The target is an Arm DNA-binding domain-containing protein from Prevotella dentalis.

Target sequence, possibly a single domain of the protein: MTSMQTQLFISAITCNFNLRRPKVDKPTNVYCVIYQNGKQHYFATGLKVMPEQWNKKKQIAMVSNTLTTLDNRNNNILNDKIKQLKGYYQEYIDYLCNNPDDTDKLYKFIYRDI

Starting antibody Fv, numbered sequentially along each chain: VH: QVQLVQSGAEVKKPGSSVKVSCKASGYSISDYALHWVRQAPGQGLEWIGYIYLEVGTIEYNQKFKDKATITADESTNTAYMELSSLRSEDTAVYYCARAYDPLAYWGQGTLVTVSS VL: DIQMTQSPSTLSASVGDRVTITCSASSSQELVHWYQQKPGKAPKLLIYTVSNLASGVPARFSGSGSGTEFTLTISSLQPDDFATYYCHQFDGDESTFGQGTKVEVK

Folding the sequences together gives this model.
Amino acid sequence: MTSMQTQLFISAITCNFNLRRPKVDKPTNVYCVIYQNGKQHYFATGLKVMPEQWNKKKQIAMVSNTLTTLDNRNNNILNDKIKQLKGYYQEYIDYLCNNPDDTDKLYKFIYRDI
Amino acid sequence: QVQLVQSGAEVKKPGSSVKVSCKASGYSISDYALHWVRQAPGQGLEWIGYIYLEVGTIEYNQKFKDKATITADESTNTAYMELSSLRSEDTAVYYCARAYDPLAYWGQGTLVTVSS
Amino acid sequence: DIQMTQSPSTLSASVGDRVTITCSASSSQELVHWYQQKPGKAPKLLIYTVSNLASGVPARFSGSGSGTEFTLTISSLQPDDFATYYCHQFDGDESTFGQGTKVEVK
Repeated sequence: MTSMQTQLFISAITCNFNLRRPKVDKPTNVYCVIYQNGKQHYFATGLKVMPEQWNKKKQIAMVSNTLTTLDNRNNNILNDKIKQLKGYYQEYIDYLCNNPDDTDKLYKFIYRDI
Repeated sequence: QVQLVQSGAEVKKPGSSVKVSCKASGYSISDYALHWVRQAPGQGLEWIGYIYLEVGTIEYNQKFKDKATITADESTNTAYMELSSLRSEDTAVYYCARAYDPLAYWGQGTLVTVSS
Repeated sequence: DIQMTQSPSTLSASVGDRVTITCSASSSQELVHWYQQKPGKAPKLLIYTVSNLASGVPARFSGSGSGTEFTLTISSLQPDDFATYYCHQFDGDESTFGQGTKVEVK
């Protein structure tokens, strides 16, 4: 029972990055959204991206020679934060493999500075 | 650990300016947004603006955009807020606070008194 | 232009009372925080992201809510809990505090 049910439960947990206001013509906040137990949990990245520079499928901000130096710099910072938060998410998932009922630890793993 | 230490109280005349400092220790001031918040005597908290050096962003509450100027110096790990054209209604305690989104760390506050 | 409206503005209570403070947002919010402030002191983060207790905050404090309505509850008021409480949101453009709720001795 428990090993298969644990794997199914954990595999249903997801981590995505969404724009706060995906249709505006200005930089907008990027949020880490973790779906767990029928509820969405939101975590601010503290960083913004122009919606036209966001790749929703790849979950990254564009970096290219057609963008300004400042946009590329800020988009790289955002992409590094996304990588960091995905790492924290994976640590949480690994933790749940041995502690499947301890889902209230999510925020401790993602918001480590609080 | 993380601390925000602000400059001392100021007494100013109307029409003058004041510059309040907020020195961070335990982290690099460039890594997080640093907010300024004021509280007039007996009143609630009022957001002024923030600076986030890593991404080069400075944002102001519209009410304060012609009153406050927020800057920072990475070499001294210190943020500054300058208030210009002071009036008696600018009398308040001014706080700096570090955010990830929640304002988790606060300075001790700086009382600015504007009186003739 | 997000507004946060707290209720009540002032609350008289005795030690041991259950205290409930509400905060109404003018639009749907996800990242709502609560702060405690005592006279002459800086505000202190109490609850972050609706329901999570900050480090060192006693278990008698709890937060709840979604959409536009949020609640701070103190299950059994202690002498240390007489203070002013603020709700707060930051949408990346604007930071908005509620006007505050003063919890005072009955």

All structures and binding outcomes here are computed predictions, and none has been measured.

The first mutant, heavy Glu54→Lys, is predicted to improve binding and becomes the parent. This CDR-H2 residue lies against a target helix, where glutamate and lysine alike make a backbone hydrogen bond to Arg73 and pack against Ile77. With the contacts unchanged, the structure offers no direct explanation for the benefit of reversing the charge.

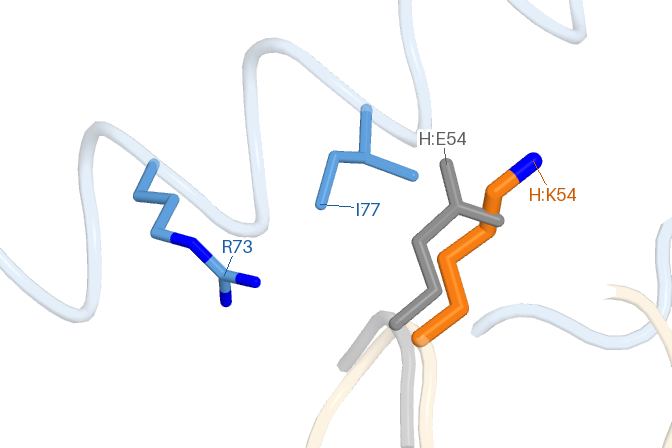
Heavy Glu54→Lys beside target Arg73 and Ile77, with the old side chain in gray, the new one in orange and target residues in blue. Here and below, any dashes link polar atoms that lie close in one sampled model; the description keeps to bonds found in a majority of the models.

Light Leu31→Tyr, in CDR-L1, is predicted to impair binding severely, so leucine stays. The leucine rests on target Tyr31, Tyr42 and Ala44, whereas the new ring keeps target Tyr31, gives up the rest and meets Arg20. The whole Fv shifts. Heavy Tyr100 finds Ala44 and light Thr49 finds Tyr42, but heavy Val55 comes off Asn74 and Ile77, and heavy Pro102 comes off Ile114. Tyrosine is probably too bulky here, and accommodating it seems to cost packing well away from the mutation.

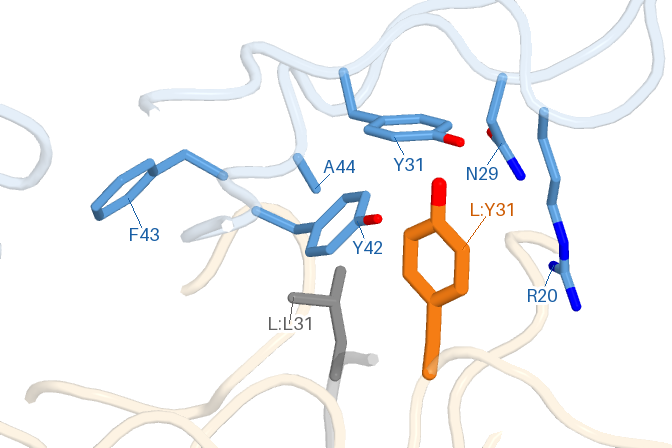
Light Leu31→Tyr with target Arg20, Asn29, Tyr31, Tyr42, Phe43 and Ala44.

With heavy Gly56→Ile, predicted binding improves, and this mutant takes over as parent. The CDR-H2 glycine has no lasting contact with the target, while isoleucine packs against Arg73. Arginine carries a long aliphatic stem beneath its charged tip, so a hydrophobic neighbor can suit it well, and that added packing is the likely source of the gain.

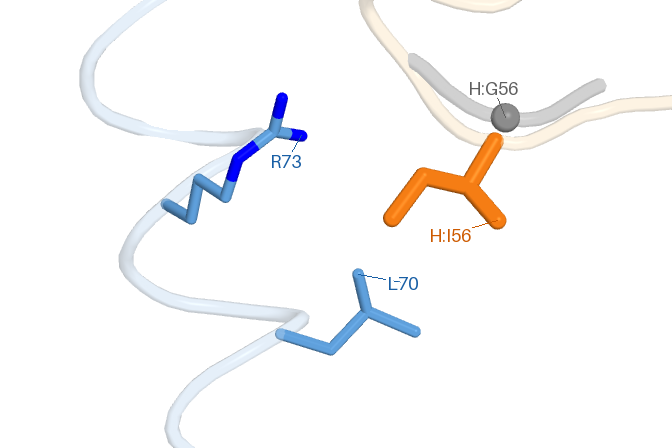
Heavy Gly56→Ile near target Leu70 and Arg73.

The triple mutant heavy Ser28→Thr/heavy Ala33→Gln/light Glu94→Pro is predicted to improve binding, and all three mutations pass into the parent. Heavy 28 in CDR-H1 and light 94 in CDR-L3 hold no steady target contact before or after. Heavy Gln33, also in CDR-H1, bridges a gap that alanine leaves open and hydrogen-bonds to the backbone of target Gly46.

Other contacts rearrange too. Heavy Val55 gains a backbone hydrogen bond to Asn74, and light Asp91 moves its salt bridge from Arg21 to Arg20. Meanwhile heavy Tyr100 loses its hydrogen bond to Lys81, and light Leu31 leaves Ala44. The glutamine is a plausible contributor, but this mutant cannot apportion the credit.

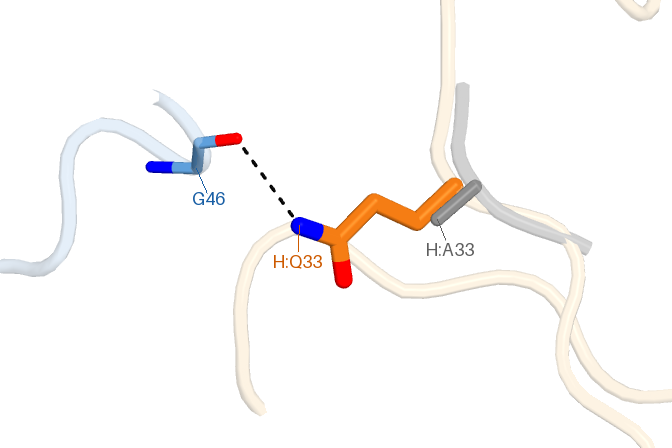
Heavy Ala33→Gln beside target Gly46.

Heavy Lys54→Asp is predicted to impair binding, and the parent keeps its lysine. Aspartate preserves the backbone hydrogen bond to Arg73 but no longer packs on Ile77, and heavy Tyr100 regaining its bond to Lys81 does not make up the difference. Glutamate and lysine both reach Ile77, which suggests that length matters. Since lysine outperforms both acids, negative charge may also be unwelcome.

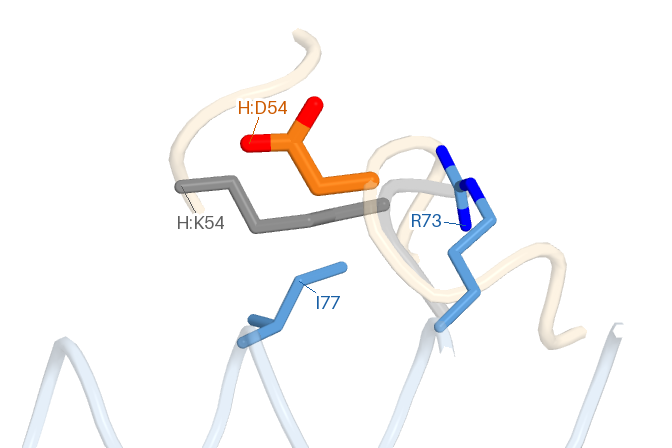
Heavy Lys54→Asp with target Arg73 and Ile77.

Heavy Ala99→Gly leaves predicted binding about the same and is not carried forward. Neither residue makes steady contact with the target from this CDR-H3 position. The adjacent heavy Tyr100 picks up packing on Ala44 and Thr45, perhaps because glycine loosens the loop, but no net benefit follows.

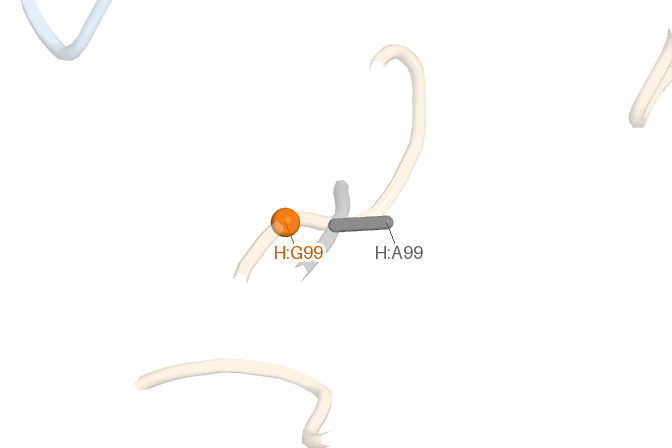
Heavy Ala99→Gly, with no target residue near enough to draw.

For light Ser51→Asp, the prediction is essentially no change in binding, so the parent stands. Serine in CDR-L2 has no regular partner on the target, while aspartate forms a salt bridge with Lys39. Such a pair may earn little more than it costs to strip water from the charges.

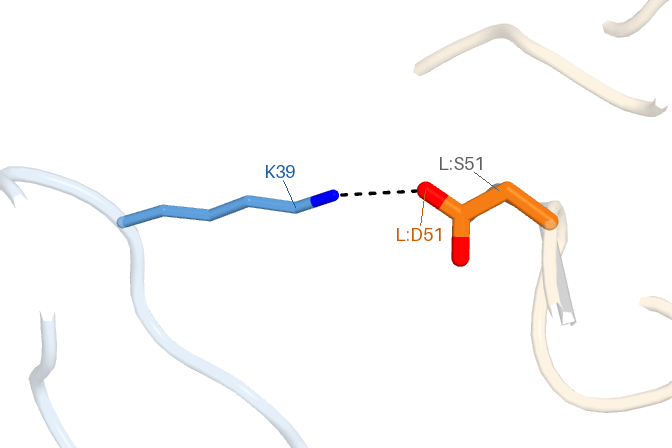
Light Ser51→Asp and target Lys39.

Heavy Asp31→Ser has no appreciable effect on predicted binding, and aspartate remains. Neither side chain engages the target from this spot in CDR-H1, so removing the charge breaks no contact.

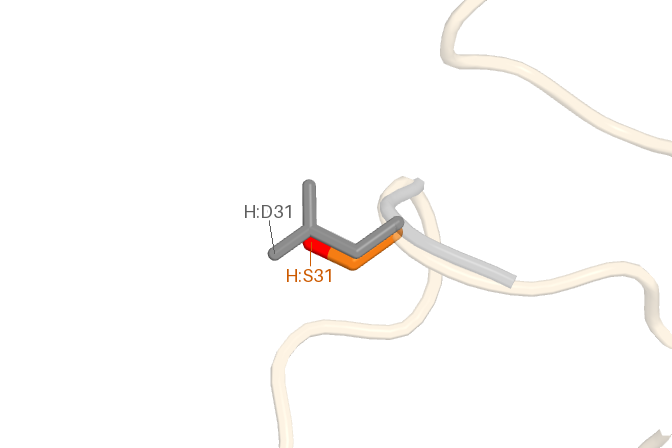
Heavy Asp31→Ser, with no target residue close enough to show.

Combining light Ser51→Asp/light Phe90→Tyr/light Ser95→Ala makes little difference to predicted binding, and none of these mutations is kept. The salt bridge to Lys39 forms again. In CDR-L3, light Tyr90 just grazes target Asn29 where phenylalanine had no steady contact, and light 95 stays clear of the target as either residue. The extra mutations appear to add little to the aspartate alone.

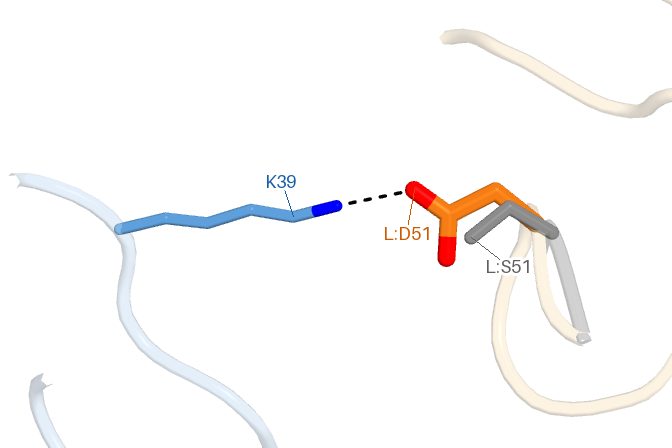
Light Ser51→Asp beside target Lys39 in the triple mutant.

Heavy Leu34→Met is predicted to be neutral and is set aside. It exchanges similarly sized hydrophobic residues in CDR-H1, neither in lasting contact with the target.

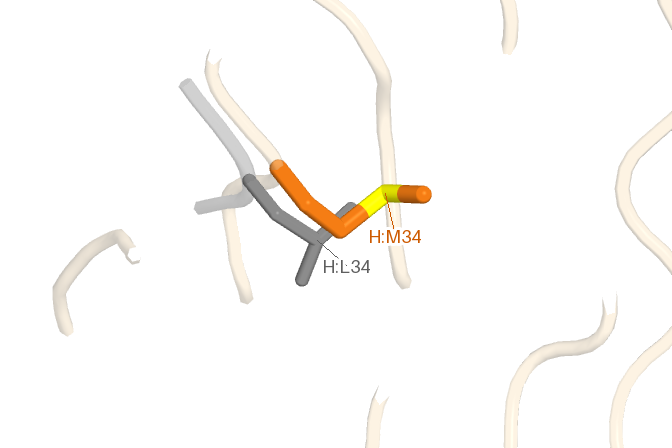
Heavy Leu34→Met, with no target residue within drawing range.

Heavy Tyr52→Val/heavy Val55→Lys/light Tyr48→Val is predicted to impair binding drastically, and the parent is retained. In the parent's CDR-H2, heavy Tyr52 packs on target Leu47, and heavy Val55 on Leu47, Asn74 and Ile77. Light Tyr48, a framework residue, lies against Tyr107, Tyr111 and Ile114. The mutant cannot be placed reliably on the target, so its contacts are unknown. Removing two rings and bringing a charge to a largely hydrophobic patch probably undermines both chains' footing, though no single mutation can be blamed.

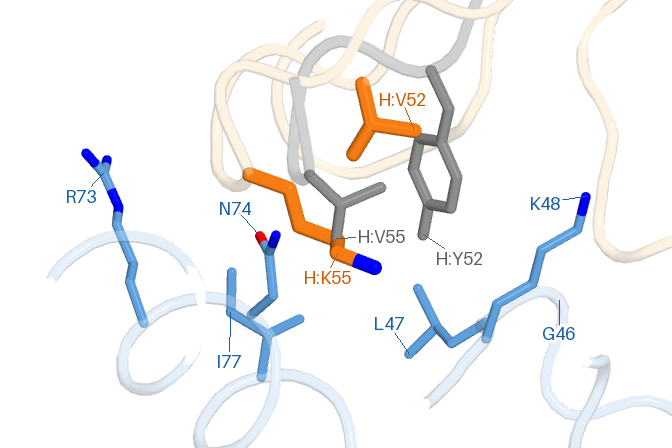
Heavy Val55→Lys and heavy Tyr52→Val with target Gly46, Leu47, Lys48, Arg73, Asn74 and Ile77.

With heavy Tyr100→Leu, predicted binding hardly moves, and tyrosine stays. The parent's CDR-H3 ring packs on target Gly46, while leucine only brushes Ala44, Thr45, Gly46 and Lys81. The ring therefore seems dispensable in this parent.

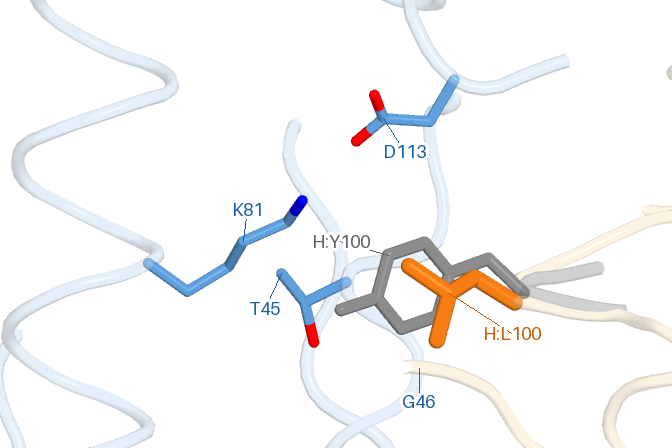
Heavy Tyr100→Leu with target Thr45, Gly46, Lys81 and Asp113.

Heavy Asp101→Lys is predicted to impair binding and is dropped. The CDR-H3 aspartate packs against Ala44 on a target strand, whereas lysine makes only glancing contact with Ala44, Tyr111 and Ile114. The longer side chain may fit poorly, and its positive charge finds no partner among these uncharged residues.

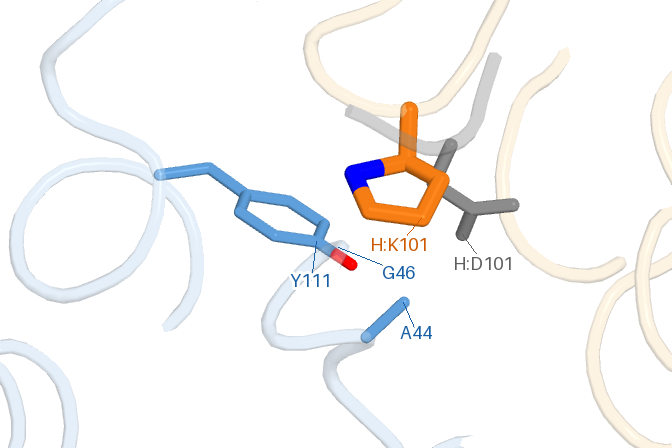
Heavy Asp101→Lys near target Ala44, Gly46 and Tyr111.

Shortening the amide with heavy Gln33→Asn is predicted to impair binding, so glutamine is kept. Asparagine barely reaches target Gly46 and loses the hydrogen bond to its backbone. Heavy Tyr100 recovers its bond to Lys81, again without rescuing the mutant. Glutamine's extra methylene apparently supplies the necessary reach, which supports a role for it in the earlier gain.

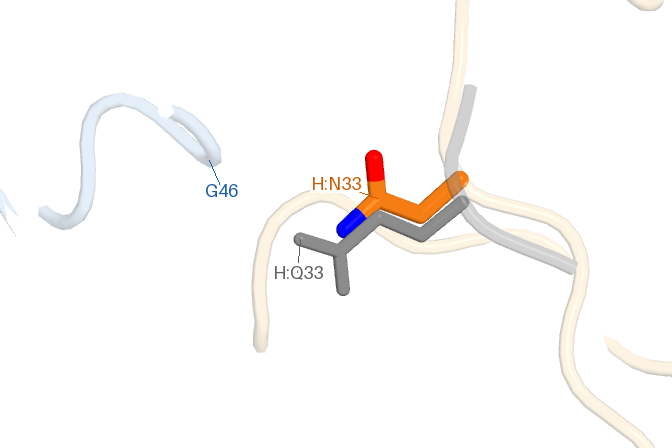
Heavy Gln33→Asn beside target Gly46.

Light Thr49→Ala leaves predicted binding much as it was and is not adopted. Both residues pack on target Tyr107 from CDR-L2, so threonine's hydroxyl and extra methyl seem to contribute little.

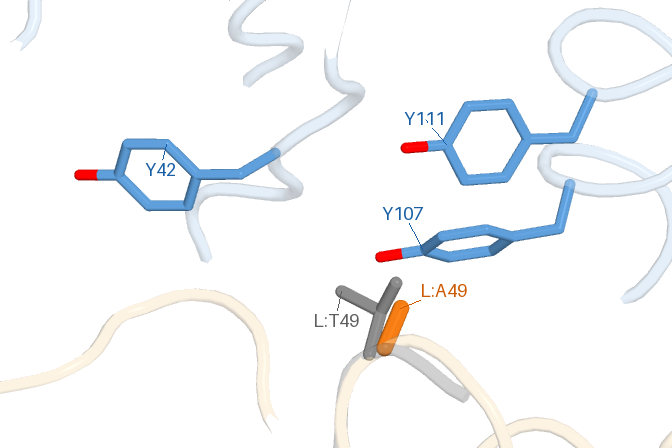
Light Thr49→Ala with target Tyr42, Tyr107 and Tyr111.

The best design is thus the standing parent, heavy Ser28→Thr/heavy Ala33→Gln/heavy Glu54→Lys/heavy Gly56→Ile/light Glu94→Pro. Its interface is modelled with confidence, and it is predicted to bind far better than the starting Fv.

Final Fv: VH: QVQLVQSGAEVKKPGSSVKVSCKASGYTISDYQLHWVRQAPGQGLEWIGYIYLKVITIEYNQKFKDKATITADESTNTAYMELSSLRSEDTAVYYCARAYDPLAYWGQGTLVTVSS VL: DIQMTQSPSTLSASVGDRVTITCSASSSQELVHWYQQKPGKAPKLLIYTVSNLASGVPARFSGSGSGTEFTLTISSLQPDDFATYYCHQFDGDPSTFGQGTKVEVK

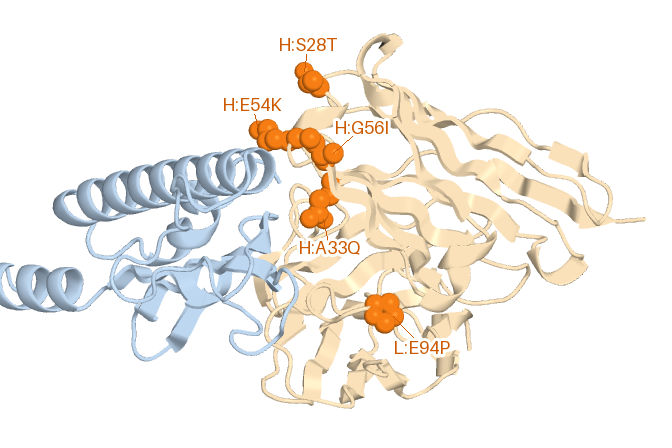
The whole final complex, with the target in pale blue, the binder in pale orange and side chains that differ from the start as orange spheres.

Against this target, the predictions favor a CDR-H2 that packs closely on the helix bearing Arg73, Asn74 and Ile77. That means a long side chain at heavy 54, with lysine preferred to either acid, and isoleucine at heavy 56 against Arg73. Heavy 33 does best with glutamine, long enough to hydrogen-bond to the Gly46 backbone. Along the strand carrying Tyr42 and Ala44, the favored residues are moderate in size: leucine at light 31 and aspartate at heavy 101. Heavy Tyr52 and Val55 on Leu47, and light Tyr48 on Tyr107, Tyr111 and Ile114, look worth preserving, although they were changed only as a group.

The modelled interface also pairs heavy Glu59, light Asp91 and light Asp93 with target Lys48, Arg20 and Lys26 respectively, but these acids are untested, and an added salt bridge to Lys39 brings no predicted gain. Heavy 100 tolerates leucine and light 49 alanine. The changes the predictions disfavor are a bulky ring at light 31, lysine at heavy 101, shorter side chains at heavy 33 or 54, and stripping the hydrophobic contacts from both chains at once.